# Notebook: a nanobody on the cysteine-rich face of NapF

The most distinctive feature of this site is a phenylalanine exposed on a loop, sitting directly beside a cysteine. Arginines, a glutamate and a proline lie around it, so a binder here meets a greasy patch with a charged and polar rim. The target is the ferredoxin-type protein NapF, from a family whose cysteines typically hold iron-sulfur clusters. The binder is a nanobody, which reaches the site mainly through its CDR2 and CDR3 loops, with help from CDR1.

All structures and binding outcomes here are model predictions, and experiments might show something different.

Target sequence: MVLSRRAFFTGQRNAVTGAIALPWWRHQAGCDGCGHCVTACETQIVQLRAGAFPQLDFQRGECTFCAACVDACPQPLFHPREQRPWQQRIRISHHCLSFQGVDCRSCQESCAQQAIVFRLTAHGIAQPETTPQHCTGCGACIAPCPVSATGLHHEPE

Starting binder sequence: QVQLVESGGGLVQTGGSLRLSCAASGRTSSYYPTGWFRQAPGKEREFVSSINSIFDLIFYANSVKGRFTISRDNAKNTVYLQMNSLKAEDTAVYYCAAGGNYRPGEDKESDYAYWGQGTQVTVSS

Backbone model:
């Protein structure tokens, strides 16, 4: 089991999933733990623990991609803001209540990008369909899900 | 913080073309989603098109799809709306709008924090 978000000793191998770095993060050494990114975050989702790189907690809110964390960092730890912030895309697990026959649309209602659309089935319970190419990875759909079926997955181009 | 200035409106015949420009100034706005809305006399303002260059997201209202093209010149901090095959029902005041962050905007006015003054487009037969 992984002990920290910086991954054990030799890098981030087999790390516990769900650790989301900041948008545009380079994943390299140099963070001194100053906390400027935590203070700068408009939605207060950045967390910084000793010995770890800054990470996002989408239970507290969403990323608005304002780049305030990038601007606040005194170290060269971020890619240019003109680049795509990350390759994170929505994935909905089998725990979704709609796959269990319970009507729920919370994630669709939270998605501003129409990356989650519910299609009515023959049995009357609409089920989610995702359009990953519309997804920005903002995390807005994560906290509203009552069973934590929504999450972000790194999608290669 | 962000100021938007539209230009390129005017009078044009049915079937003609116009290109609208939306020049942004203020905070770095090259990352903000930008949209076009329009309001015909006596009607509610309606979505036309939006662009978010960071995520490669472009949206069009069904009424303009295939006729209008939105684009962005990041060096000039300007968004363009190329309007081809114009119809009388395209007559409206066209407004440029920009989001206050990178939150990808689409057809909801509430997602856009900054608005221009509008430019008149009149399509005559």
């Amino acid at each position: 089991m992984v002990l920290s978000r910086r991954a054990f000793f030799t890098g981030q191998r087999n790390a516990v999933t769900g650790a989301i770095a900041l948008p545009w993060w380079r994943h390299q050494a140099g963070c001194d733990g100053c906390g400027h990114c935590v203070t700068a975050c408009e939605t207060q989702i950045v967390q910084l623990r000793a010995g770890a790189f800054p990470q996002l907690d989408f239970q507290r809110g969403e990323c608005t991609f304002c780049a305030a964390c990038v601007d606040a960092c005194p170290q060269p730890l971020f890619h240019p803001r003109e680049q795509r912030p990350w390759q994170q895309r929505i994935r909905i697990s089998h725990h979704c209540l709609s796959f269990q026959g319970v009507d729920c649309r919370s994630c669709q209602e939270s998605c501003a990008q129409q990356a989650i659309v519910f299609r009515l089935t023959a049995h009357g319970i609409a089920q989610p369909e995702t359009t990953p190419q519309h997804c920005t990875g903002c995390g807005a759909c994560i906290a509203p899900c009552p069973v934590s079926a929504t999450g972000l997955h790194h999608e290669p181009e | 913080q962000v100021q938007l200035v539209e230009s390129g409106g005017g009078l044009v015949q049915t079937g003609g073309s116009l290109r609208l420009s939306c020049a942004a100034s203020g905070r770095t706005s090259s990352y903000y989603p930008t949209g076009w809305f329009r309001q015909a006399p006596g009607k509610e303002r309606e979505f036309v098109s939006s662009i978010n260059s960071i995520f490669d997201l472009i949206f069009y209202a069904n009424s303009v799809k295939g006729r209008f093209t939105i684009s962005r010149d990041n060096a000039k901090n300007t968004v363009y709306l190329q309007m081809n095959s114009l119809k009388a029902e395209d007559t409206a005041v066209y407004y440029c709008a920009a989001g206050g962050n990178y939150r990808p905007g689409e057809d909801k006015e509430s997602d856009y924090a900054y608005w221009g003054q509008g430019t008149q487009v009149t399509v005559s037969s």

Numbering runs sequentially along each chain, not by an antibody scheme. The exposed phenylalanine is the target's F65. In the starting design, the first baseline, it is covered by F55 of CDR2 and Y102 of CDR3. Y31 of CDR1 lies against the target's R81 and E82, and R103 of CDR3 forms a salt bridge with the target's E62.

## CDR2 over F65, P85 and H134

The first step makes two CDR2 replacements, I54V and F55G. The double variant, set against the baseline, is predicted to be a far weaker binder of the target, and the baseline stays. Before the change, I54 touches the target's E82 and P85, while F55 covers F65, P85 and T136. The variant has no reliable modelled position, so its own contacts can't be read. Glycine has no side chain to cover F65, which probably contributes, though the two replacements are not separated.

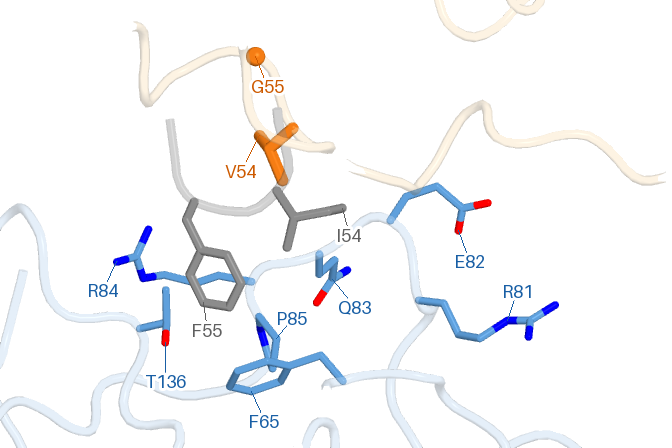
I54V and F55G laid onto the earlier design's pose, near target residues F65, E82, R84 and P85, with the old side chains gray, the new ones orange and the target's residues blue. The close-ups each come from a single predicted structure, whose polar contacts are dashed; the text goes by what most predictions agree on, which may be fewer bonds.

The next step pairs I54L with L57M, again in CDR2. With both in place, predicted binding stays about level, and the baseline is kept. L54 holds the same contacts with the target's E82 and P85 that I54 had. L57 rests on H134, and M57 does too, while also reaching C135 and T136. All four side chains are nonpolar and of similar bulk, which likely explains the small effect.

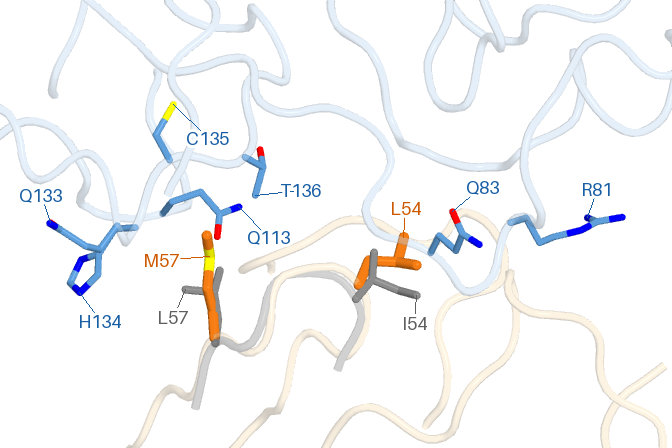
I54L and L57M, with target residues R81, H134, C135 and T136 among those drawn.

## CDR3 and CDR1 around T64 and R81

This step makes one CDR3 replacement, Y102R. The variant is predicted to be about as good a binder of the target as the baseline, which stays in place. Y102 lies on the target's W24 and F65; R102 gives up both and touches T64 instead. Elsewhere, the binder's Y31 gains contact with F65 and C66, including a hydrogen bond to the backbone of C66, while N101 loses C66. These gains may offset the lost aromatic contact.

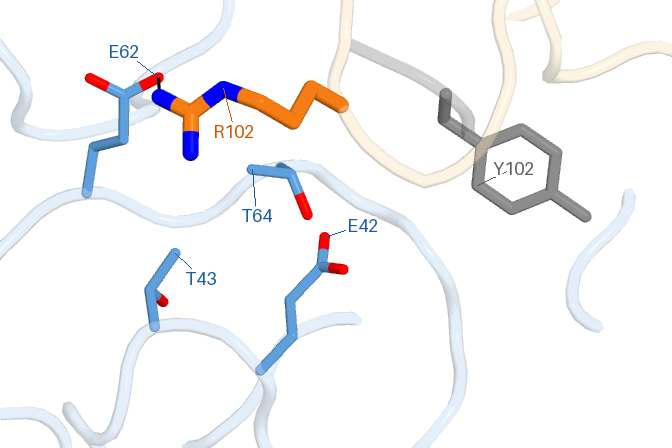
Y102R, with the old binder laid onto the new pose, near target residues E42, T43, E62 and T64.

Here Y31F in CDR1 is combined with P104S in CDR3. In this binder the pair is not expected to alter binding noticeably, and the baseline is unchanged. F31 keeps the contacts with the target's R81 and E82, so the tyrosine's hydroxyl seems dispensable there. P104 packs against Q113 and T136 and makes a backbone hydrogen bond to Q113; S104 retains only a marginal touch on Q113. That loss appears to be tolerated, at least alongside Y31F.

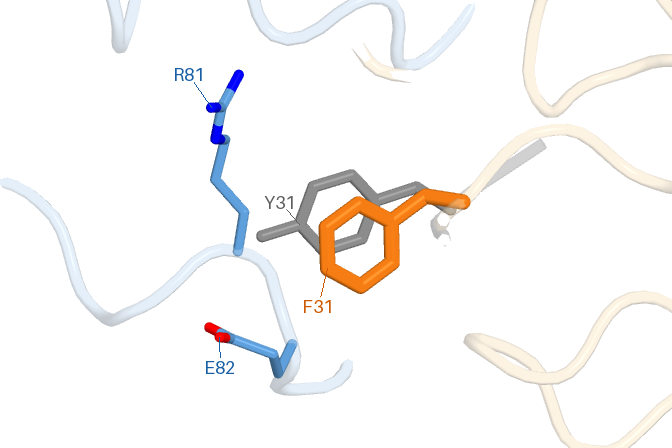
Y31F beside target residues R81 and E82.

This step joins S53W in CDR2 to G100K in CDR3. The variant's predicted affinity for the target is seemingly higher than the baseline's, a plain gain, so both replacements carry forward. Neither position holds a steady contact with the target before or after the change. The contacts therefore don't explain the result, and nothing shows which replacement matters.

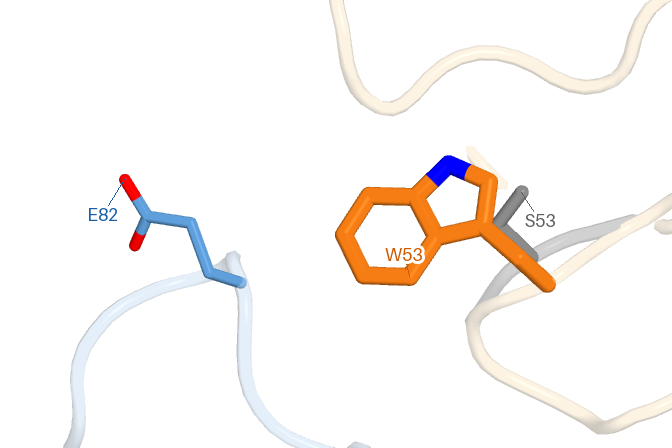
S53W, with target residue E82 drawn.

## CDR2 and CDR3 from E62 to H134

Three replacements come together in this step: L57I in CDR2, with N101P and R103K in CDR3. The triple variant, set against the baseline, is predicted to be a weaker binder of the target, and the baseline holds. In that baseline L57 rests on the target's H134, N101 on C66, and R103 on T64 while pairing with E62. The model gives the variant no dependable placement. Proline's rigid ring may disturb the loop, but the blame can't be assigned.

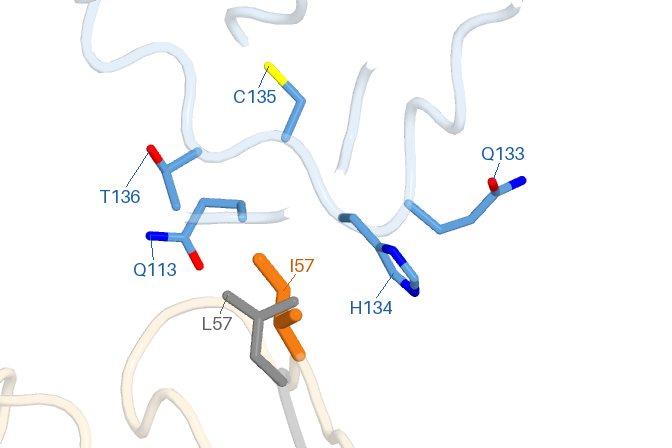
L57I near target residues Q113, H134, C135 and T136.

The next step changes three aromatic residues, with Y31L in CDR1, F55Y in CDR2 and Y102F in CDR3. With all three in place, predicted binding falls far, and the baseline stays. Y31 contacts and hydrogen-bonds to the target's E82. F55 covers F65, P85 and T136, with its own backbone bonded to R84. Y102 touches W24, F65 and R81, and pairs backbone to backbone with F65. No trustworthy pose shows what replaces these. Leucine's loss of the ring at 31 is one possible cause among three.

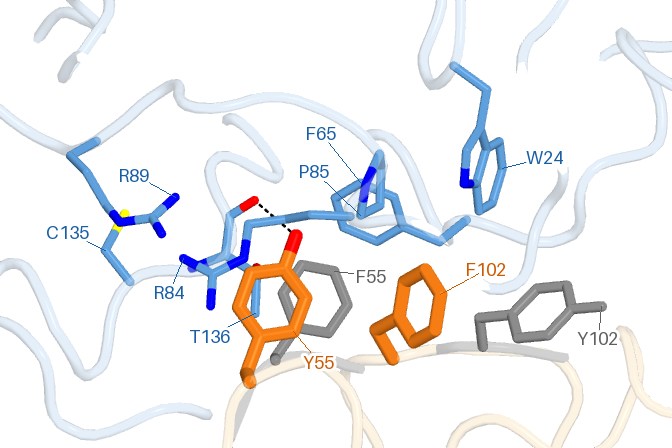
F55Y and Y102F, with target residues W24, F65, R84, P85 and T136 among those drawn.

This step is a single CDR2 replacement, L57Q. The variant is predicted to be a far worse binder of the target than the baseline, which remains. L57 packs against the target's H134; where Q57 would sit is not modelled with confidence. Because nothing else changes, the drop belongs to this replacement. A polar amide probably suits this spot less well than a nonpolar side chain.

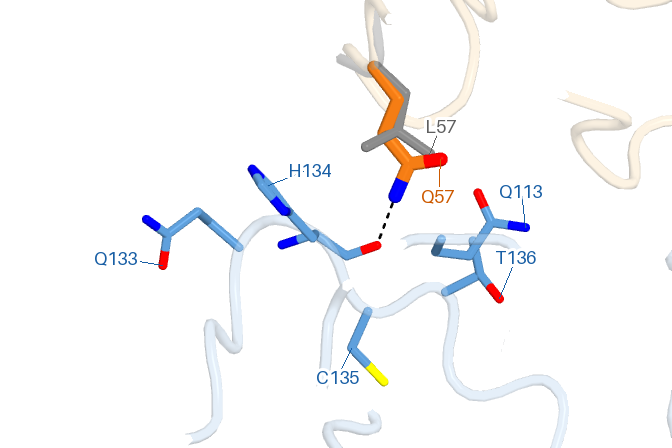
L57Q near target residues Q113, Q133, H134 and T136.

## CDR3 against F65 and Q113

This step is also a single replacement, R103N in CDR3. In this binder it is predicted to boost binding by a large margin, and it becomes part of the baseline. R103 pairs with the target's E62 and touches T64. N103 drops both, packing instead on F65 and T136 and hydrogen-bonding to Q113 and T136. I54, F59 and N101 gain contacts with P85, H134 and T64, while Y31 and P104 lose some packing. A short, uncharged polar side chain seems to fit these polar neighbors better than a long charged one.

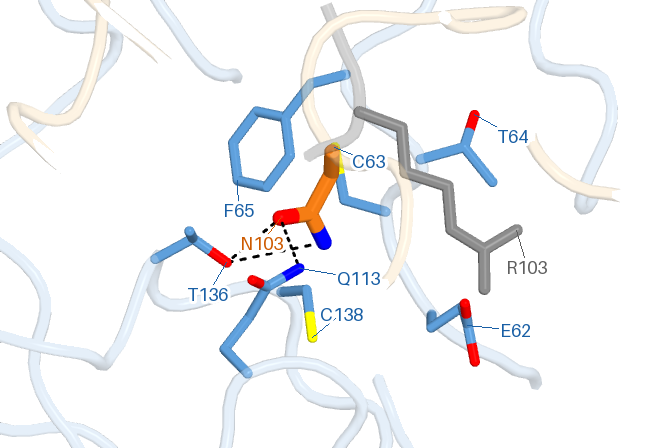
R103N near target residues E62, T64, F65, Q113 and T136.

Three replacements are made here: D56G in CDR2, with Y102A and E106Y in CDR3. The variant's predicted affinity for the target is seemingly higher than the baseline's, and all three are carried forward. D56 gives up a salt bridge with the target's R84, and A102 keeps F65 but loses W24. Y106 retains E106's contact and hydrogen bond with Q114, adding contact with Q113 and a backbone pairing with A112. The larger aromatic surface at 106 may outweigh the losses, though the effects aren't separated.

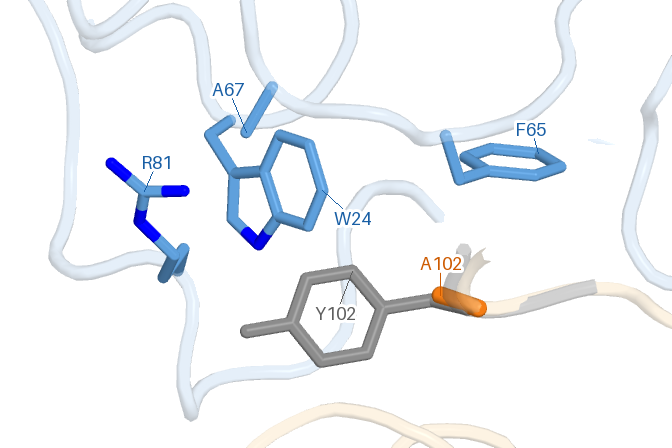
Y102A near target residues W24, F65, A67 and R81.

This step combines F55Y in CDR2 with Y106I in CDR3. The double variant, set against the baseline, is predicted to be a far weaker binder of the target, and the baseline stays. Y55 keeps its backbone bond to the target's R84 and gains a side-chain bond to the backbone of T136, but loses its contact with F65. I106 keeps the contacts with A112 and Q113 but not the hydrogen bond to Q114, which isoleucine's side chain cannot make. Either loss could matter.

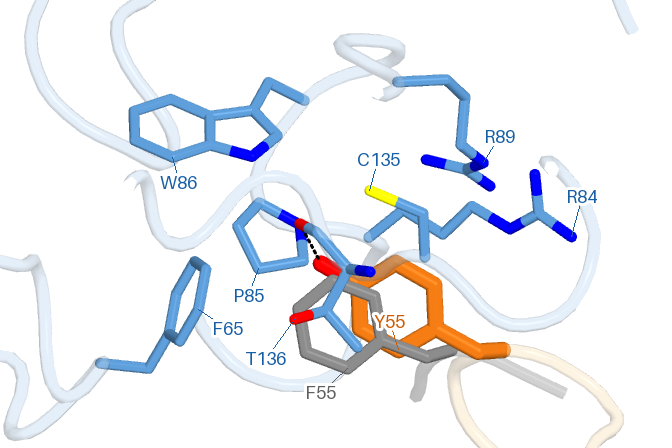
F55Y, with target residues F65, R84, P85 and T136 among those drawn.

Here L57K in CDR2 joins N101R and Y106F in CDR3. With the three in place, predicted binding falls far, and the baseline is retained. K57 still touches the target's H134 and adds hydrogen bonds to Q113 and the backbone of H134, while R101 keeps N101's contact with T64. F106 keeps only its packing on Q114. Without a hydroxyl, phenylalanine can't replace tyrosine's side-chain hydrogen bond, a likely but unproven part of the drop.

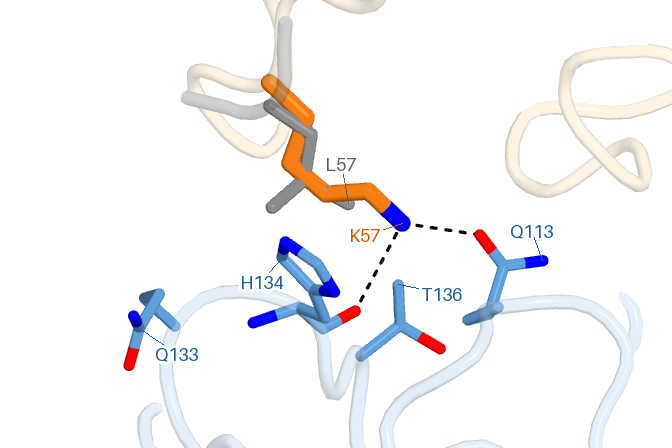
L57K near target residues Q113, Q133, H134 and T136.

This step brings together I54G in CDR2 and A102Y and Y106W in CDR3. The variant is predicted to be a far worse binder of the target than the baseline, which stays. I54 touches the target's E82 and P85, A102 touches F65, and Y106 spans A112 to Q114. The variant's placement is too uncertain to compare. Glycine removes the side chain at 54, which may hurt, but the three changes remain entangled.

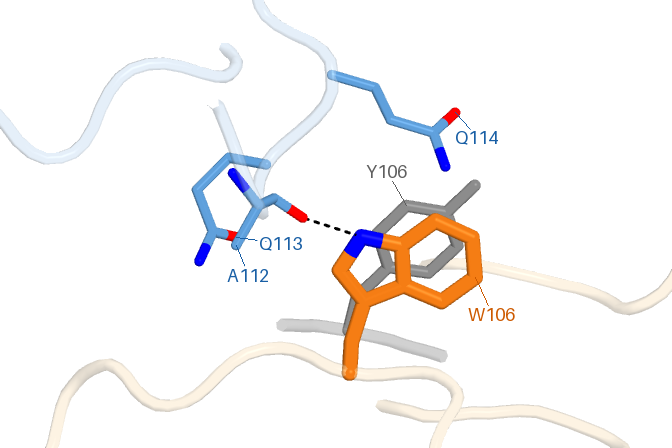
Y106W near target residues A112, Q113 and Q114.

F55A in CDR2 is paired with G105L in CDR3 in this step. In this binder the pair is predicted to reduce binding by a large margin, and the baseline holds. F55 covers the target's F65, P85 and T136, while G105 only grazes A112 and Q113. The variant's pose is unresolved. Alanine is probably too small to cover what phenylalanine does, though the bulkier leucine at 105 could also contribute.

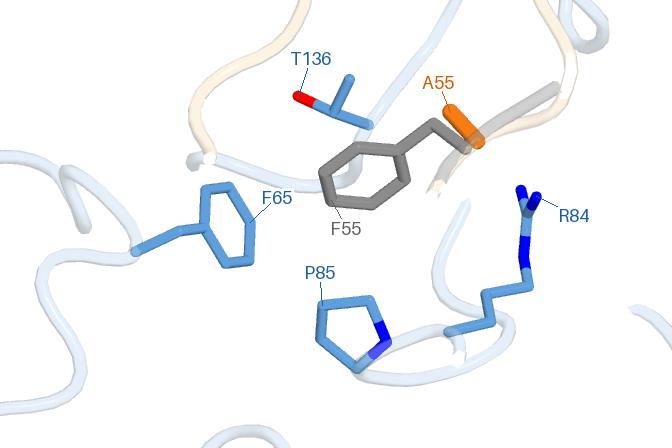
F55A laid onto the earlier design's pose, near target residues F65, R84, P85 and T136.

This step makes two CDR3 replacements, N101H and D107K. The variant's predicted affinity for the target is seemingly higher than the baseline's, and both changes are adopted. N101 touches the target's T64; H101 touches T64 and C66. Position 107 has no steady contact in either form. F55 also gains R84, and F59 gains Q113. Histidine's larger ring may help at 101, but a contribution from K107 can't be excluded.

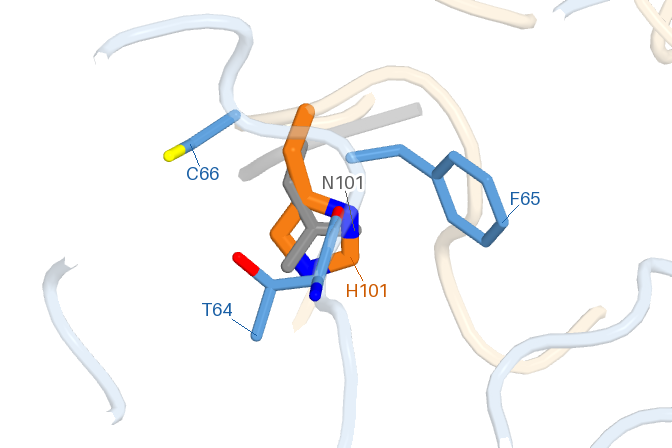
N101H near target residues T64, F65 and C66.

## The final complex

The baseline now stands as the best design overall, predicted to bind far better than the start. It carries S53W, D56G, G100K, N101H, Y102A, R103N, E106Y and D107K.

Final binder sequence: QVQLVESGGGLVQTGGSLRLSCAASGRTSSYYPTGWFRQAPGKEREFVSSINWIFGLIFYANSVKGRFTISRDNAKNTVYLQMNSLKAEDTAVYYCAAGKHANPGYKKESDYAYWGQGTQVTVSS

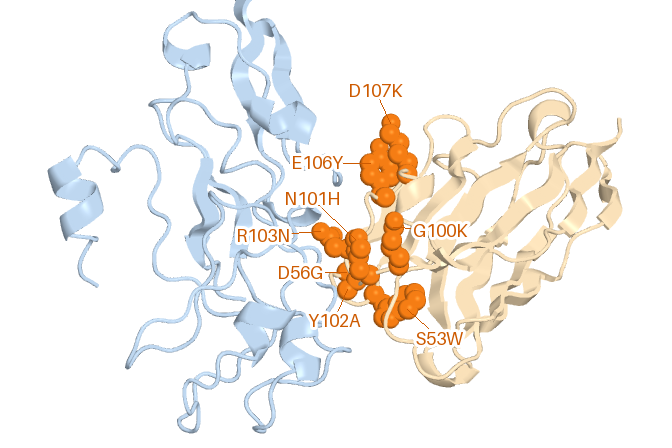
The whole final complex, with the target pale blue, the binder pale orange and the side chains that differ from the start shown as orange spheres.

## What this target wants from a binder

The predictions favor a broad aromatic side chain at 55, over the target's F65, P85 and T136. Glycine, alanine and tyrosine there all appear in much weaker variants, though always with other changes. Position 57, against H134, favors a nonpolar side chain: glutamine alone costs a great deal, while methionine, tested with I54L, is tolerated.

At 103, a short polar side chain that can bond with Q113 and T136 is favored over arginine, and this is the clearest gain because it is tested alone. At 106, tyrosine looks best. Isoleucine, phenylalanine and tryptophan each occur in much weaker combinations, so its ring and hydroxyl may both count. Histidine at 101 is promising beside T64 and C66, but is not isolated.

At 31, an aromatic side chain is the safer choice near R81 and E82. Leucine is a workable substitute for isoleucine at 54, whereas glycine and valine appear only in much weaker combinations. A large side chain at 102 seems unnecessary, and the salt bridges to E62 and R84 look expendable. What to avoid, then, is shrinking 55 or putting a polar side chain at 57. The changes at 53, 100 and 107 accompany gains that their contacts don't explain, so they are weaker lessons to carry to another binder.